Design review of a minibinder against a Bifidobacterium thioredoxin-dependent peroxiredoxin

The starting design was a 63-residue minibinder, two helices joined by a loop, modelled against a thioredoxin-dependent peroxiredoxin from Bifidobacterium. All structures and outcomes described here were computed, and none was measured in an experiment.

Target sequence: MSENNIVRLNKGDKAPNFELESDEYKHYALADFKHQNVVLYFYPKAGTSVCTREAKDFRDNLERFQAEGYAVIGISPDDVKALQEFRKSNDLNFILLSDPEFTVHKLYGAAKEHEKDGKETYETIRSTFVLDGDDTIRFAGYDVNVNGQIDELLEQIEKIK

Starting design: MSKKELKEEIKEIKEDLKEKEKRYERYKELFKKGEVSETELQIVLDMVLVLEGNLKKYEEKLQ

This is the structural model for those sequences.
Amino acid sequence: MSENNIVRLNKGDKAPNFELESDEYKHYALADFKHQNVVLYFYPKAGTSVCTREAKDFRDNLERFQAEGYAVIGISPDDVKALQEFRKSNDLNFILLSDPEFTVHKLYGAAKEHEKDGKETYETIRSTFVLDGDDTIRFAGYDVNVNGQIDELLEQIEKIK
Amino acid sequence: MSKKELKEEIKEIKEDLKEKEKRYERYKELFKKGEVSETELQIVLDMVLVLEGNLKKYEEKLQ
């Protein structure tokens, strides 16, 4: 039942490629990170308390991920201007990408479909993926609890070694 | 990974690194012109530094 309604990626799957615009109007594609590992996470809305805490946790620990050979990329449905304010207000130091049409969300299974007033709408499923430099998914987490996420991710990265 | 495969991977990483370094140099000029932020410049530099670290790890495996 649920698998017919939601795309789910698993360990060992090839991460779908994408190209999105950053909060600074620059384009980043997953292919730009060939030979680098990536922590890729999806969050519902810039500026909310939970999303802000999550982003600050990644900001505060970016050097730990980089030491392991990882870039950090955050994707949300916010437009570029909202992401600019999010970065500025919180001194964020990693890549923020805008996916307002939920195109990349859907490729990763990070979107939940709703019907409102006879029209389809989407909501982000908070998700985090660990990708190796060949775009192989080494960890896929859906409906992520932000509490303790950084240490859990670093533990997953250590197991990949 | 065989030594042959490792050498091929190192070659690919070196070419990718050259492209990332070119992007970083271009962004330095944009930064001087006020067309990119210091944060964006650092992000592009970080891409170079992380890839350099990965290259060193691969080169150590060859030895």

The binder's second helix supplied most of the interface. Its Thr39 rested on target Arg87, its Ile43 on target Asn93, Phe94 and Ile95, and its Met47 on target Phe33. Further along, binder Val50 and Leu51 met target Gln36, while binder Asp46 and Asn54 hydrogen-bonded to target Gln66 and the backbone of target His35, respectively. The first helix reached that same histidine through Ile13 and Asp16. Each variant was made from the incumbent, the best design at the time, and compared with it; all changes were in the binder.

1. T39E put an acid in place of the threonine that lay against target Arg87. The variant was predicted to bind worse than the starting design and was dropped. The glutamate only grazed the arginine, so a packing contact was apparently given up without a salt bridge in return.

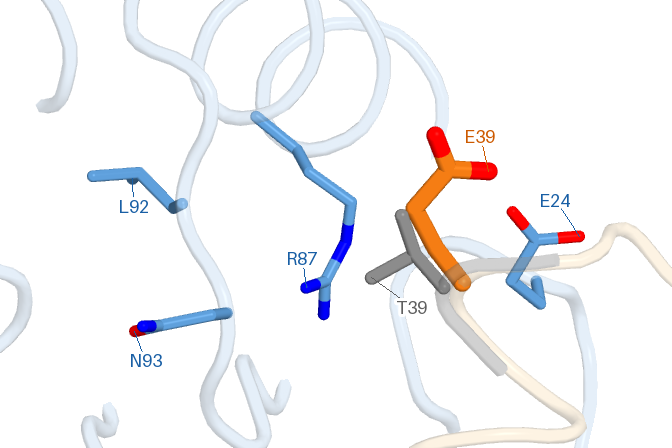
T39E near target Glu24, Arg87 and Asn93, with the old side chain gray, the new one orange and target residues blue. Throughout, dashed lines are the polar contacts of just the one model drawn; the text goes by what most predictions agree on, which may be fewer bonds.

2. M47N replaced the methionine in the middle of the second helix, which rested on target Phe33. This variant scored far below the incumbent and could not be placed reliably on the target. A short, polar amide was probably a poor substitute for a long hydrophobic chain beside an aromatic ring.

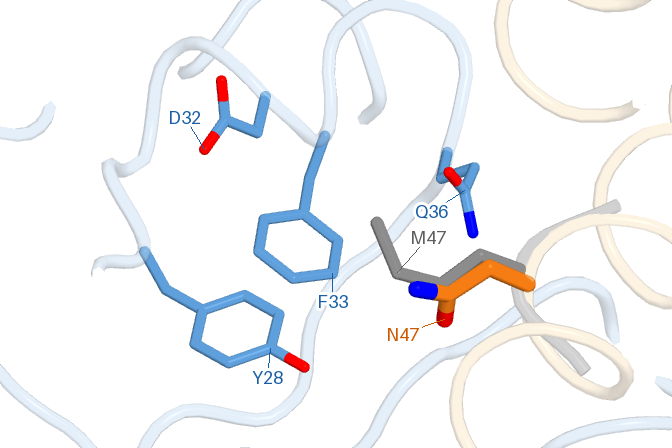
M47N with target Tyr28, Asp32, Phe33 and Gln36.

3. E12D+K57H altered two peripheral binder residues: Glu12 brushed target His35, and Lys57 brushed target Ala67 and Glu68. The result was a poorer predicted binder. The new aspartate remained marginal and the histidine held no steady contact, although binder Met47 picked up target Asp32. Losing a positive charge near target Glu68 may have mattered, but neither change was tried alone.

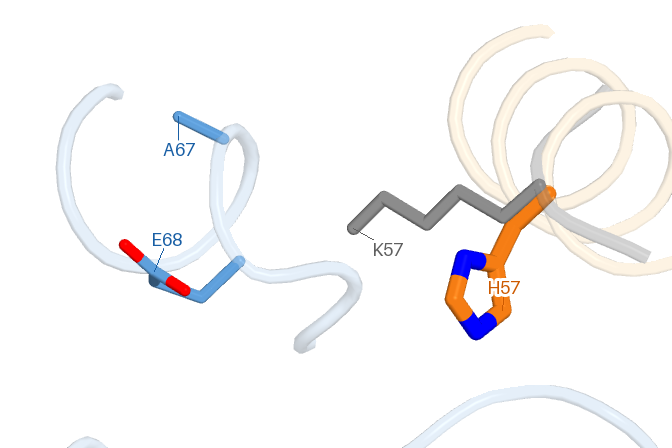
K57H beside target Ala67 and Glu68.

4. D16S+Y27N changed two residues of the first helix, an aspartate hydrogen-bonded to target His35 and a tyrosine lying against target Lys26. The variant scored below the incumbent. The serine only skimmed target Lys34 and His35, and the asparagine found no lasting partner. Binder Glu9 and Glu12 engaged target His35 instead, seemingly without making up for the two lost interactions.

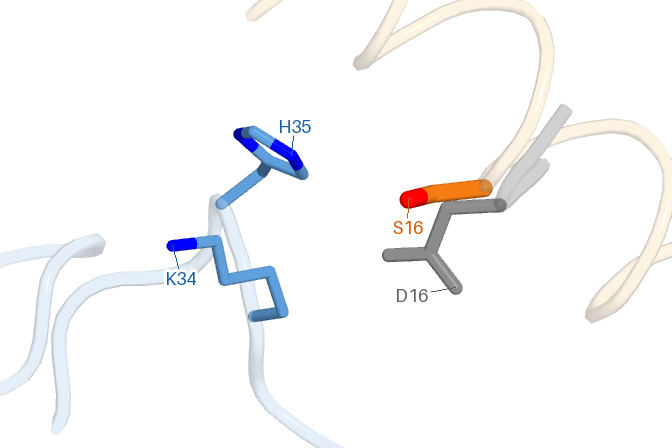
D16S beside target Lys34 and His35.

5. I43L+D46H replaced the isoleucine that covered target Asn93, Phe94 and Ile95 and the aspartate bonded to target Gln66. It was predicted to bind worse. The leucine kept target Phe94 and Ile95, while the histidine bonded to the backbone of target Asn93 in place of Gln66. Binder Lys20 and Tyr27 also lost their contacts, and together these losses may have outweighed new packing by binder Thr39 and Val50.

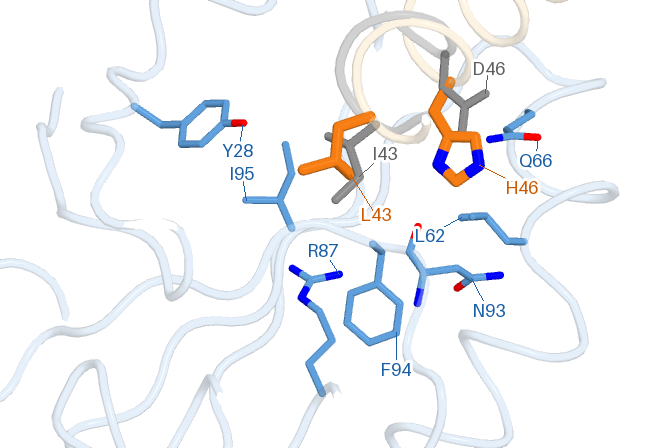
I43L+D46H with target Gln66, Asn93, Phe94 and Ile95.

6. I13L+E40D reshaped the isoleucine resting on target His35 and shortened the glutamate that touched target Glu24 and Lys26 and hydrogen-bonded to target Tyr28. The variant was a far poorer predicted binder, with no dependable binding arrangement. Aspartate may have lacked the reach of glutamate, though the leucine could also have contributed.

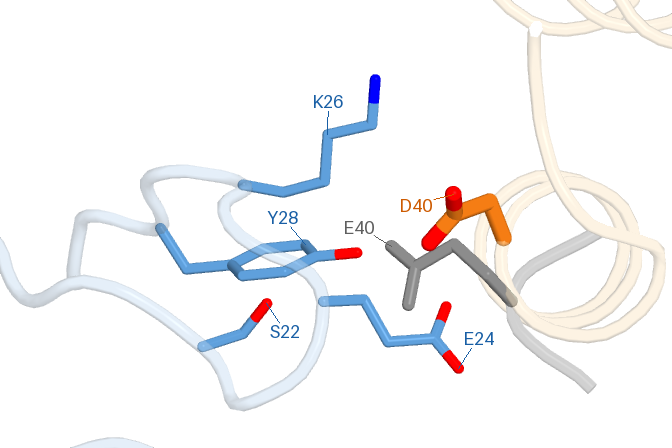
E40D with target Glu24, Lys26 and Tyr28.

7. E12Y+D16Y put tyrosines in place of two first-helix acids, the first in faint contact with target His35 and the second hydrogen-bonded to it. It scored far below the incumbent, and its position on the target became uncertain. Two large rings may have crowded the histidine while removing its acidic partner.

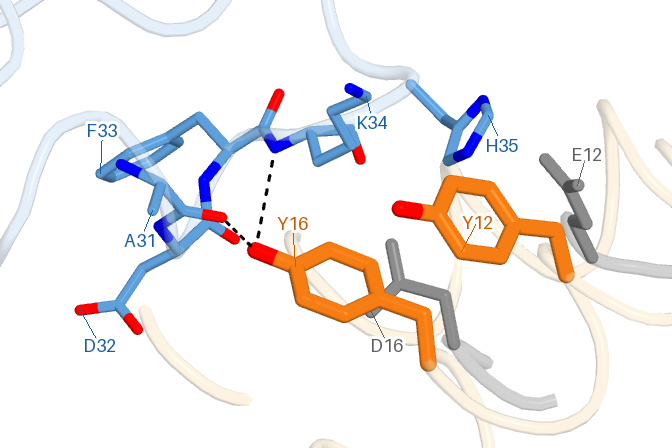
E12Y+D16Y along target Ala31 to His35.

8. S37H exchanged the serine in the binder's loop, which hydrogen-bonded to target Glu24, for histidine. The variant was predicted to bind far worse. The histidine made only glancing contact with that glutamate, suggesting that a small hydroxyl suited this turn better than a ring did.

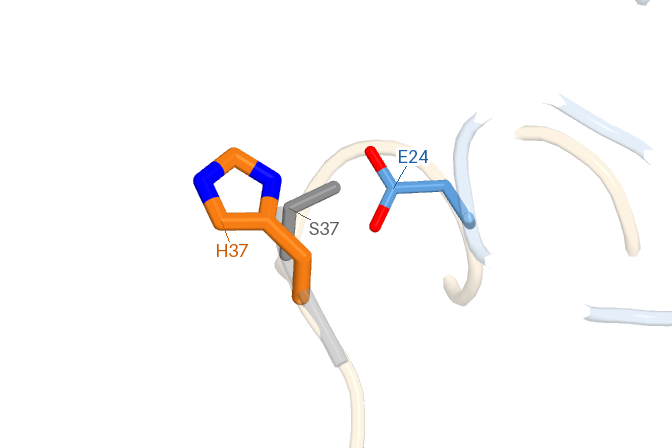
S37H beside target Glu24.

9. M47S+L51I changed the methionine on target Phe33 and, one turn along, the leucine against target His35 and Gln36. It scored far below the incumbent, still the starting design, and gave no trustworthy complex. As in variant 2, a small polar residue at binder position 47 probably left the target's aromatic surface uncovered, although here it was not the only change.

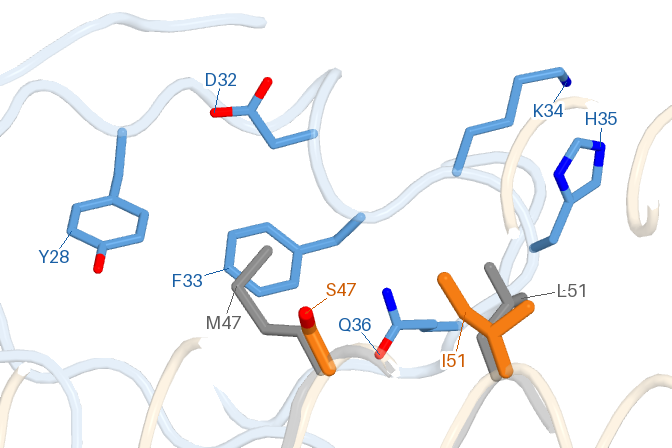
M47S+L51I laid onto the earlier design's pose, with target Phe33, His35 and Gln36.

10. T39I+I43H replaced the threonine on target Arg87 and the isoleucine on target Asn93, Phe94 and Ile95. The variant was predicted to bind better and became the incumbent. Binder Ile39 now touched target Glu24 and Asn93 as well as Arg87, and binder His43 retained target Phe94 and Ile95. Binder Met47 gained target Gln36, while binder Lys20 lost its bond to the backbone of target Asp32. Broader packing at the start of the helix was a plausible reason, but the credit could not be divided between the changes.

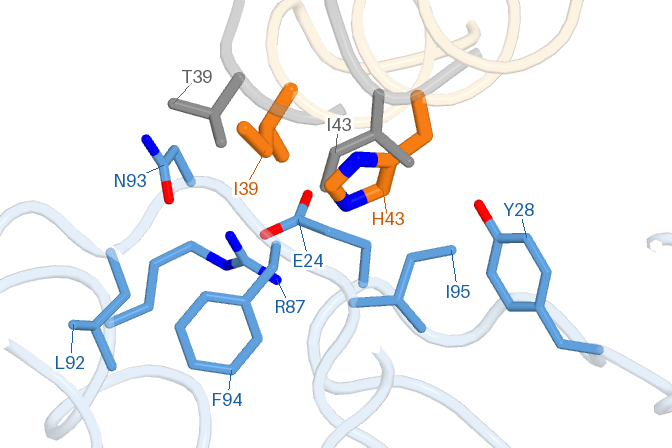
T39I+I43H with target Glu24, Arg87, Asn93, Phe94 and Ile95.

11. M47F+L51I changed the methionine, by then in contact with target Tyr28, Phe33 and Gln36, and the leucine against target His35 and Gln36. It scored above the incumbent, and both changes were carried forward. The phenylalanine kept the methionine's partners, while the isoleucine kept only target Gln36. Binder His43 gained a bond to the backbone of target Asn93, and binder Ser37 and Glu40 lost their hold on target Glu24, which also eased a close approach between two acids. A ring probably fitted the aromatic patch well. The contrast with variant 9, which shared L51I, pointed to position 47, though the two had different parents.

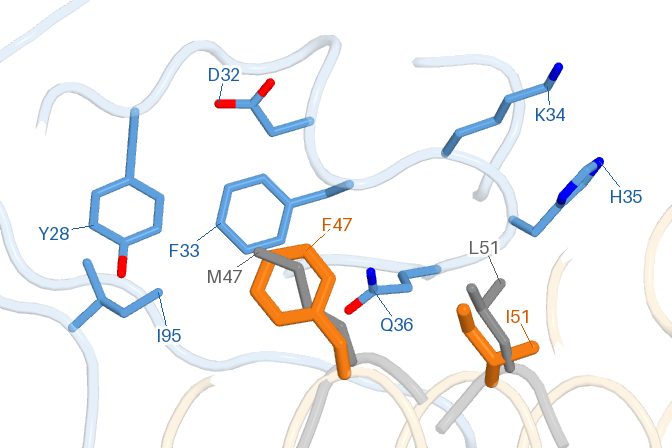
M47F+L51I with target Tyr28, Phe33, His35 and Gln36.

12. E9Q+V50F neutralized a glutamate at the fringe of target His35 and enlarged a valine nestled among target Gln36, Gln66, Gly69, Tyr70 and Ala71. The variant was a far poorer predicted binder and had no reliable placement. The valine's closely surrounded site was probably too small for a phenyl ring, although that change was not isolated.

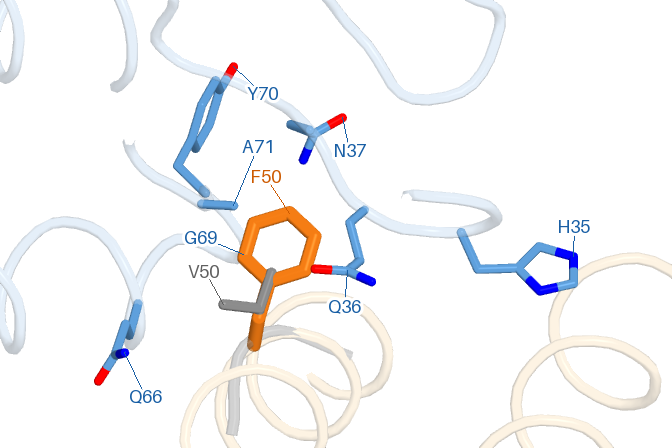
V50F laid onto the earlier design's pose, with target Gln36, Gln66, Gly69, Tyr70 and Ala71.

13. E9D+V50E shortened the same glutamate near target His35 and put an acid into the valine's niche by target Gly69, Tyr70 and Ala71. It was predicted to bind far worse, and no convincing complex emerged. The cost of burying a charge seemed a likelier cause than the accompanying change at the rim.

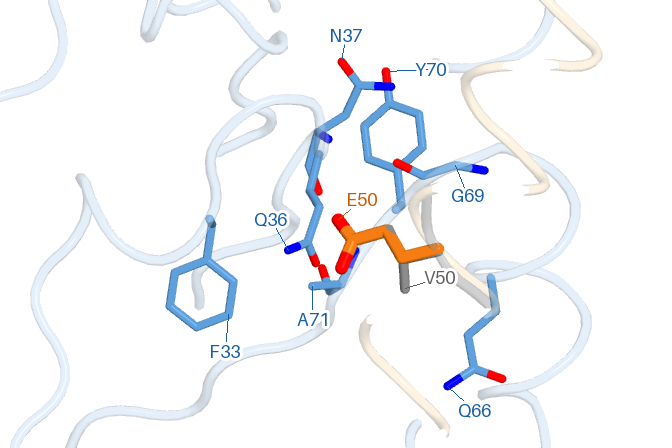
V50E laid onto the earlier design's pose, with target Gln36, Gln66, Tyr70 and Ala71.

14. F47R+K57D replaced the phenylalanine on target Tyr28, Phe33 and Gln36, along with a lysine that now formed a salt bridge with target Glu68. The variant scored far below the incumbent, with its binding mode unresolved. Either change could have been responsible, since one brought a charge onto the aromatic patch and the other turned an attraction into a likely repulsion.

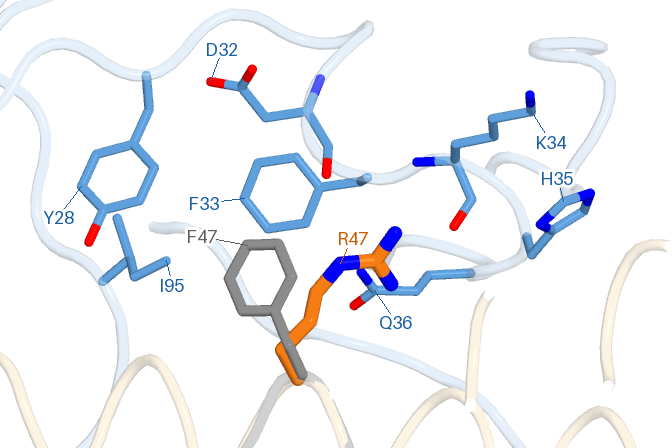
F47R laid onto the earlier design's pose, with target Tyr28, Phe33 and Gln36.

15. D16W+F47L changed the aspartate that bonded to and lay against target His35, and the phenylalanine on target Tyr28, Phe33 and Gln36. It was a far poorer predicted binder and could not be positioned with confidence. Tryptophan may have been too bulky beside the histidine, or leucine may have filled the aromatic patch incompletely despite being hydrophobic.

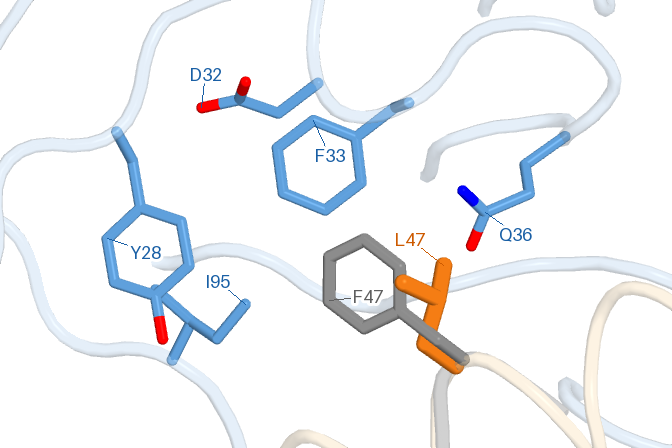
F47L with target Tyr28, Phe33, Gln36 and Ile95.

16. E40A trimmed a second-helix glutamate that, in the incumbent, only brushed target Glu24. The variant was predicted to bind far worse and lacked a well-defined place on the target. The glutamate's sparse contacts did not explain so large an effect.

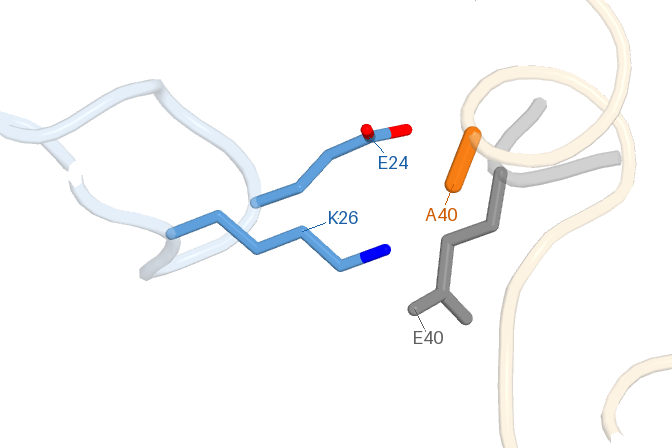
E40A beside target Glu24 and Lys26.

17. E9Q+E40S swapped two glutamates, in light contact with target His35 and Glu24 respectively, for neutral polar residues. It scored far below the incumbent, again without a dependable complex. Given variant 16, the loss of binder Glu40 was the likelier cause, for reasons the contacts left unclear.

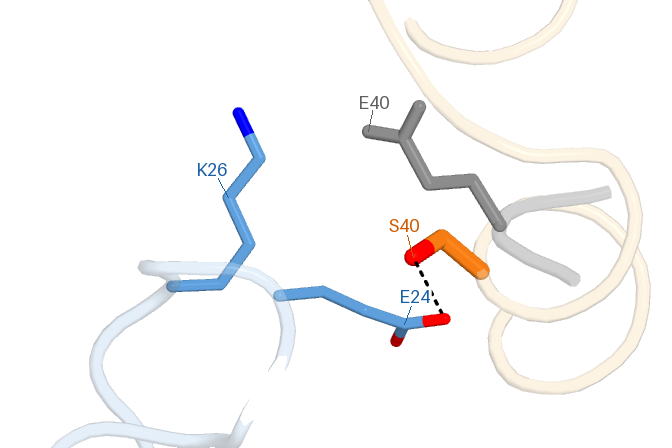
E40S beside target Glu24 and Lys26.

18. D16T put threonine in place of the aspartate that hydrogen-bonded to and leaned on target His35. The variant scored about level with the incumbent and was not carried forward. Threonine reproduced both interactions, which suggested that a compact hydrogen-bonding group mattered more here than a negative charge.

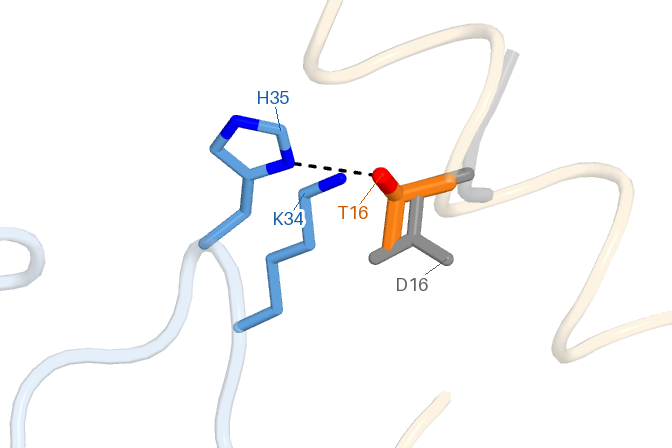
D16T beside target Lys34 and His35.

19. D46N converted the aspartate bonded to target Gln66 into its amide. The variant was predicted to bind better and became the incumbent. The asparagine kept that bond and added one to the backbone of target Asn93, while binder His43 gave up its own bond to that backbone and settled against target Phe94. Because an amide can donate as well as accept hydrogen bonds, it probably linked two sites that aspartate, and the histidine of variant 5, had each reached only singly.

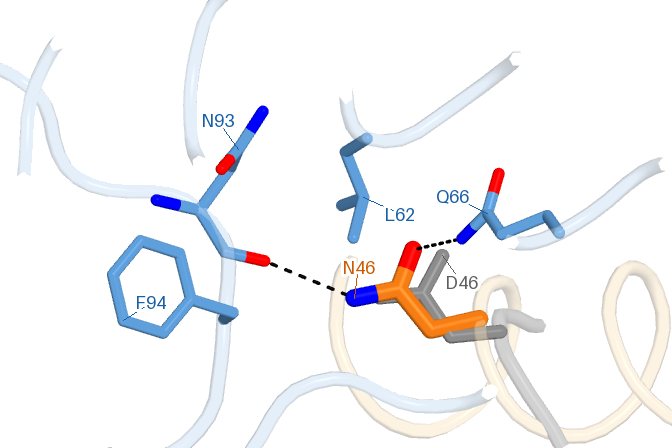
D46N with target Leu62, Gln66, Asn93 and Phe94.

The best design overall was variant 19, which carried T39I+I43H+D46N+M47F+L51I. It was predicted to bind far better than the starting design, and its interface was modelled with confidence.

Final design: MSKKELKEEIKEIKEDLKEKEKRYERYKELFKKGEVSEIELQHVLNFVLVIEGNLKKYEEKLQ

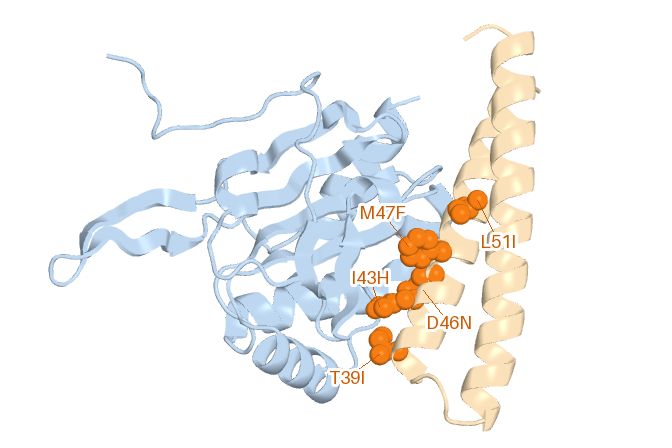
The whole final complex, with the target pale blue, the binder pale orange and side chains that differ from the start as orange spheres.

The predictions favored an interface carried by the binder's second helix, centered on an aromatic ring at position 47 against target Tyr28, Phe33 and Gln36, and a small hydrophobic valine at position 50 beside target Gly69, Tyr70 and Ala71. Binder Ile39 and His43, favored as a pair, covered target Glu24, Arg87, Phe94 and Ile95, and binder Ile51 rested on target Gln36. Polar contacts framed this packing: an amide at binder position 46 joined target Gln66 and Asn93, binder Asn54 bonded to target His35 and Asn37, and binder Lys57 paired with target Glu68. On the first helix, Ile13 and either aspartate or threonine at position 16 held target His35.

Among single changes, the predictions disfavored glutamate at binder position 39, asparagine at 47, histidine in place of Ser37 and alanine in place of Glu40. Every variant lacking that glutamate scored far lower, even when its contacts looked negligible. Paired changes argued, less directly, against serine, arginine or leucine at binder position 47, bulk or charge at 50, large rings at 16 and loss of the lysine at 57.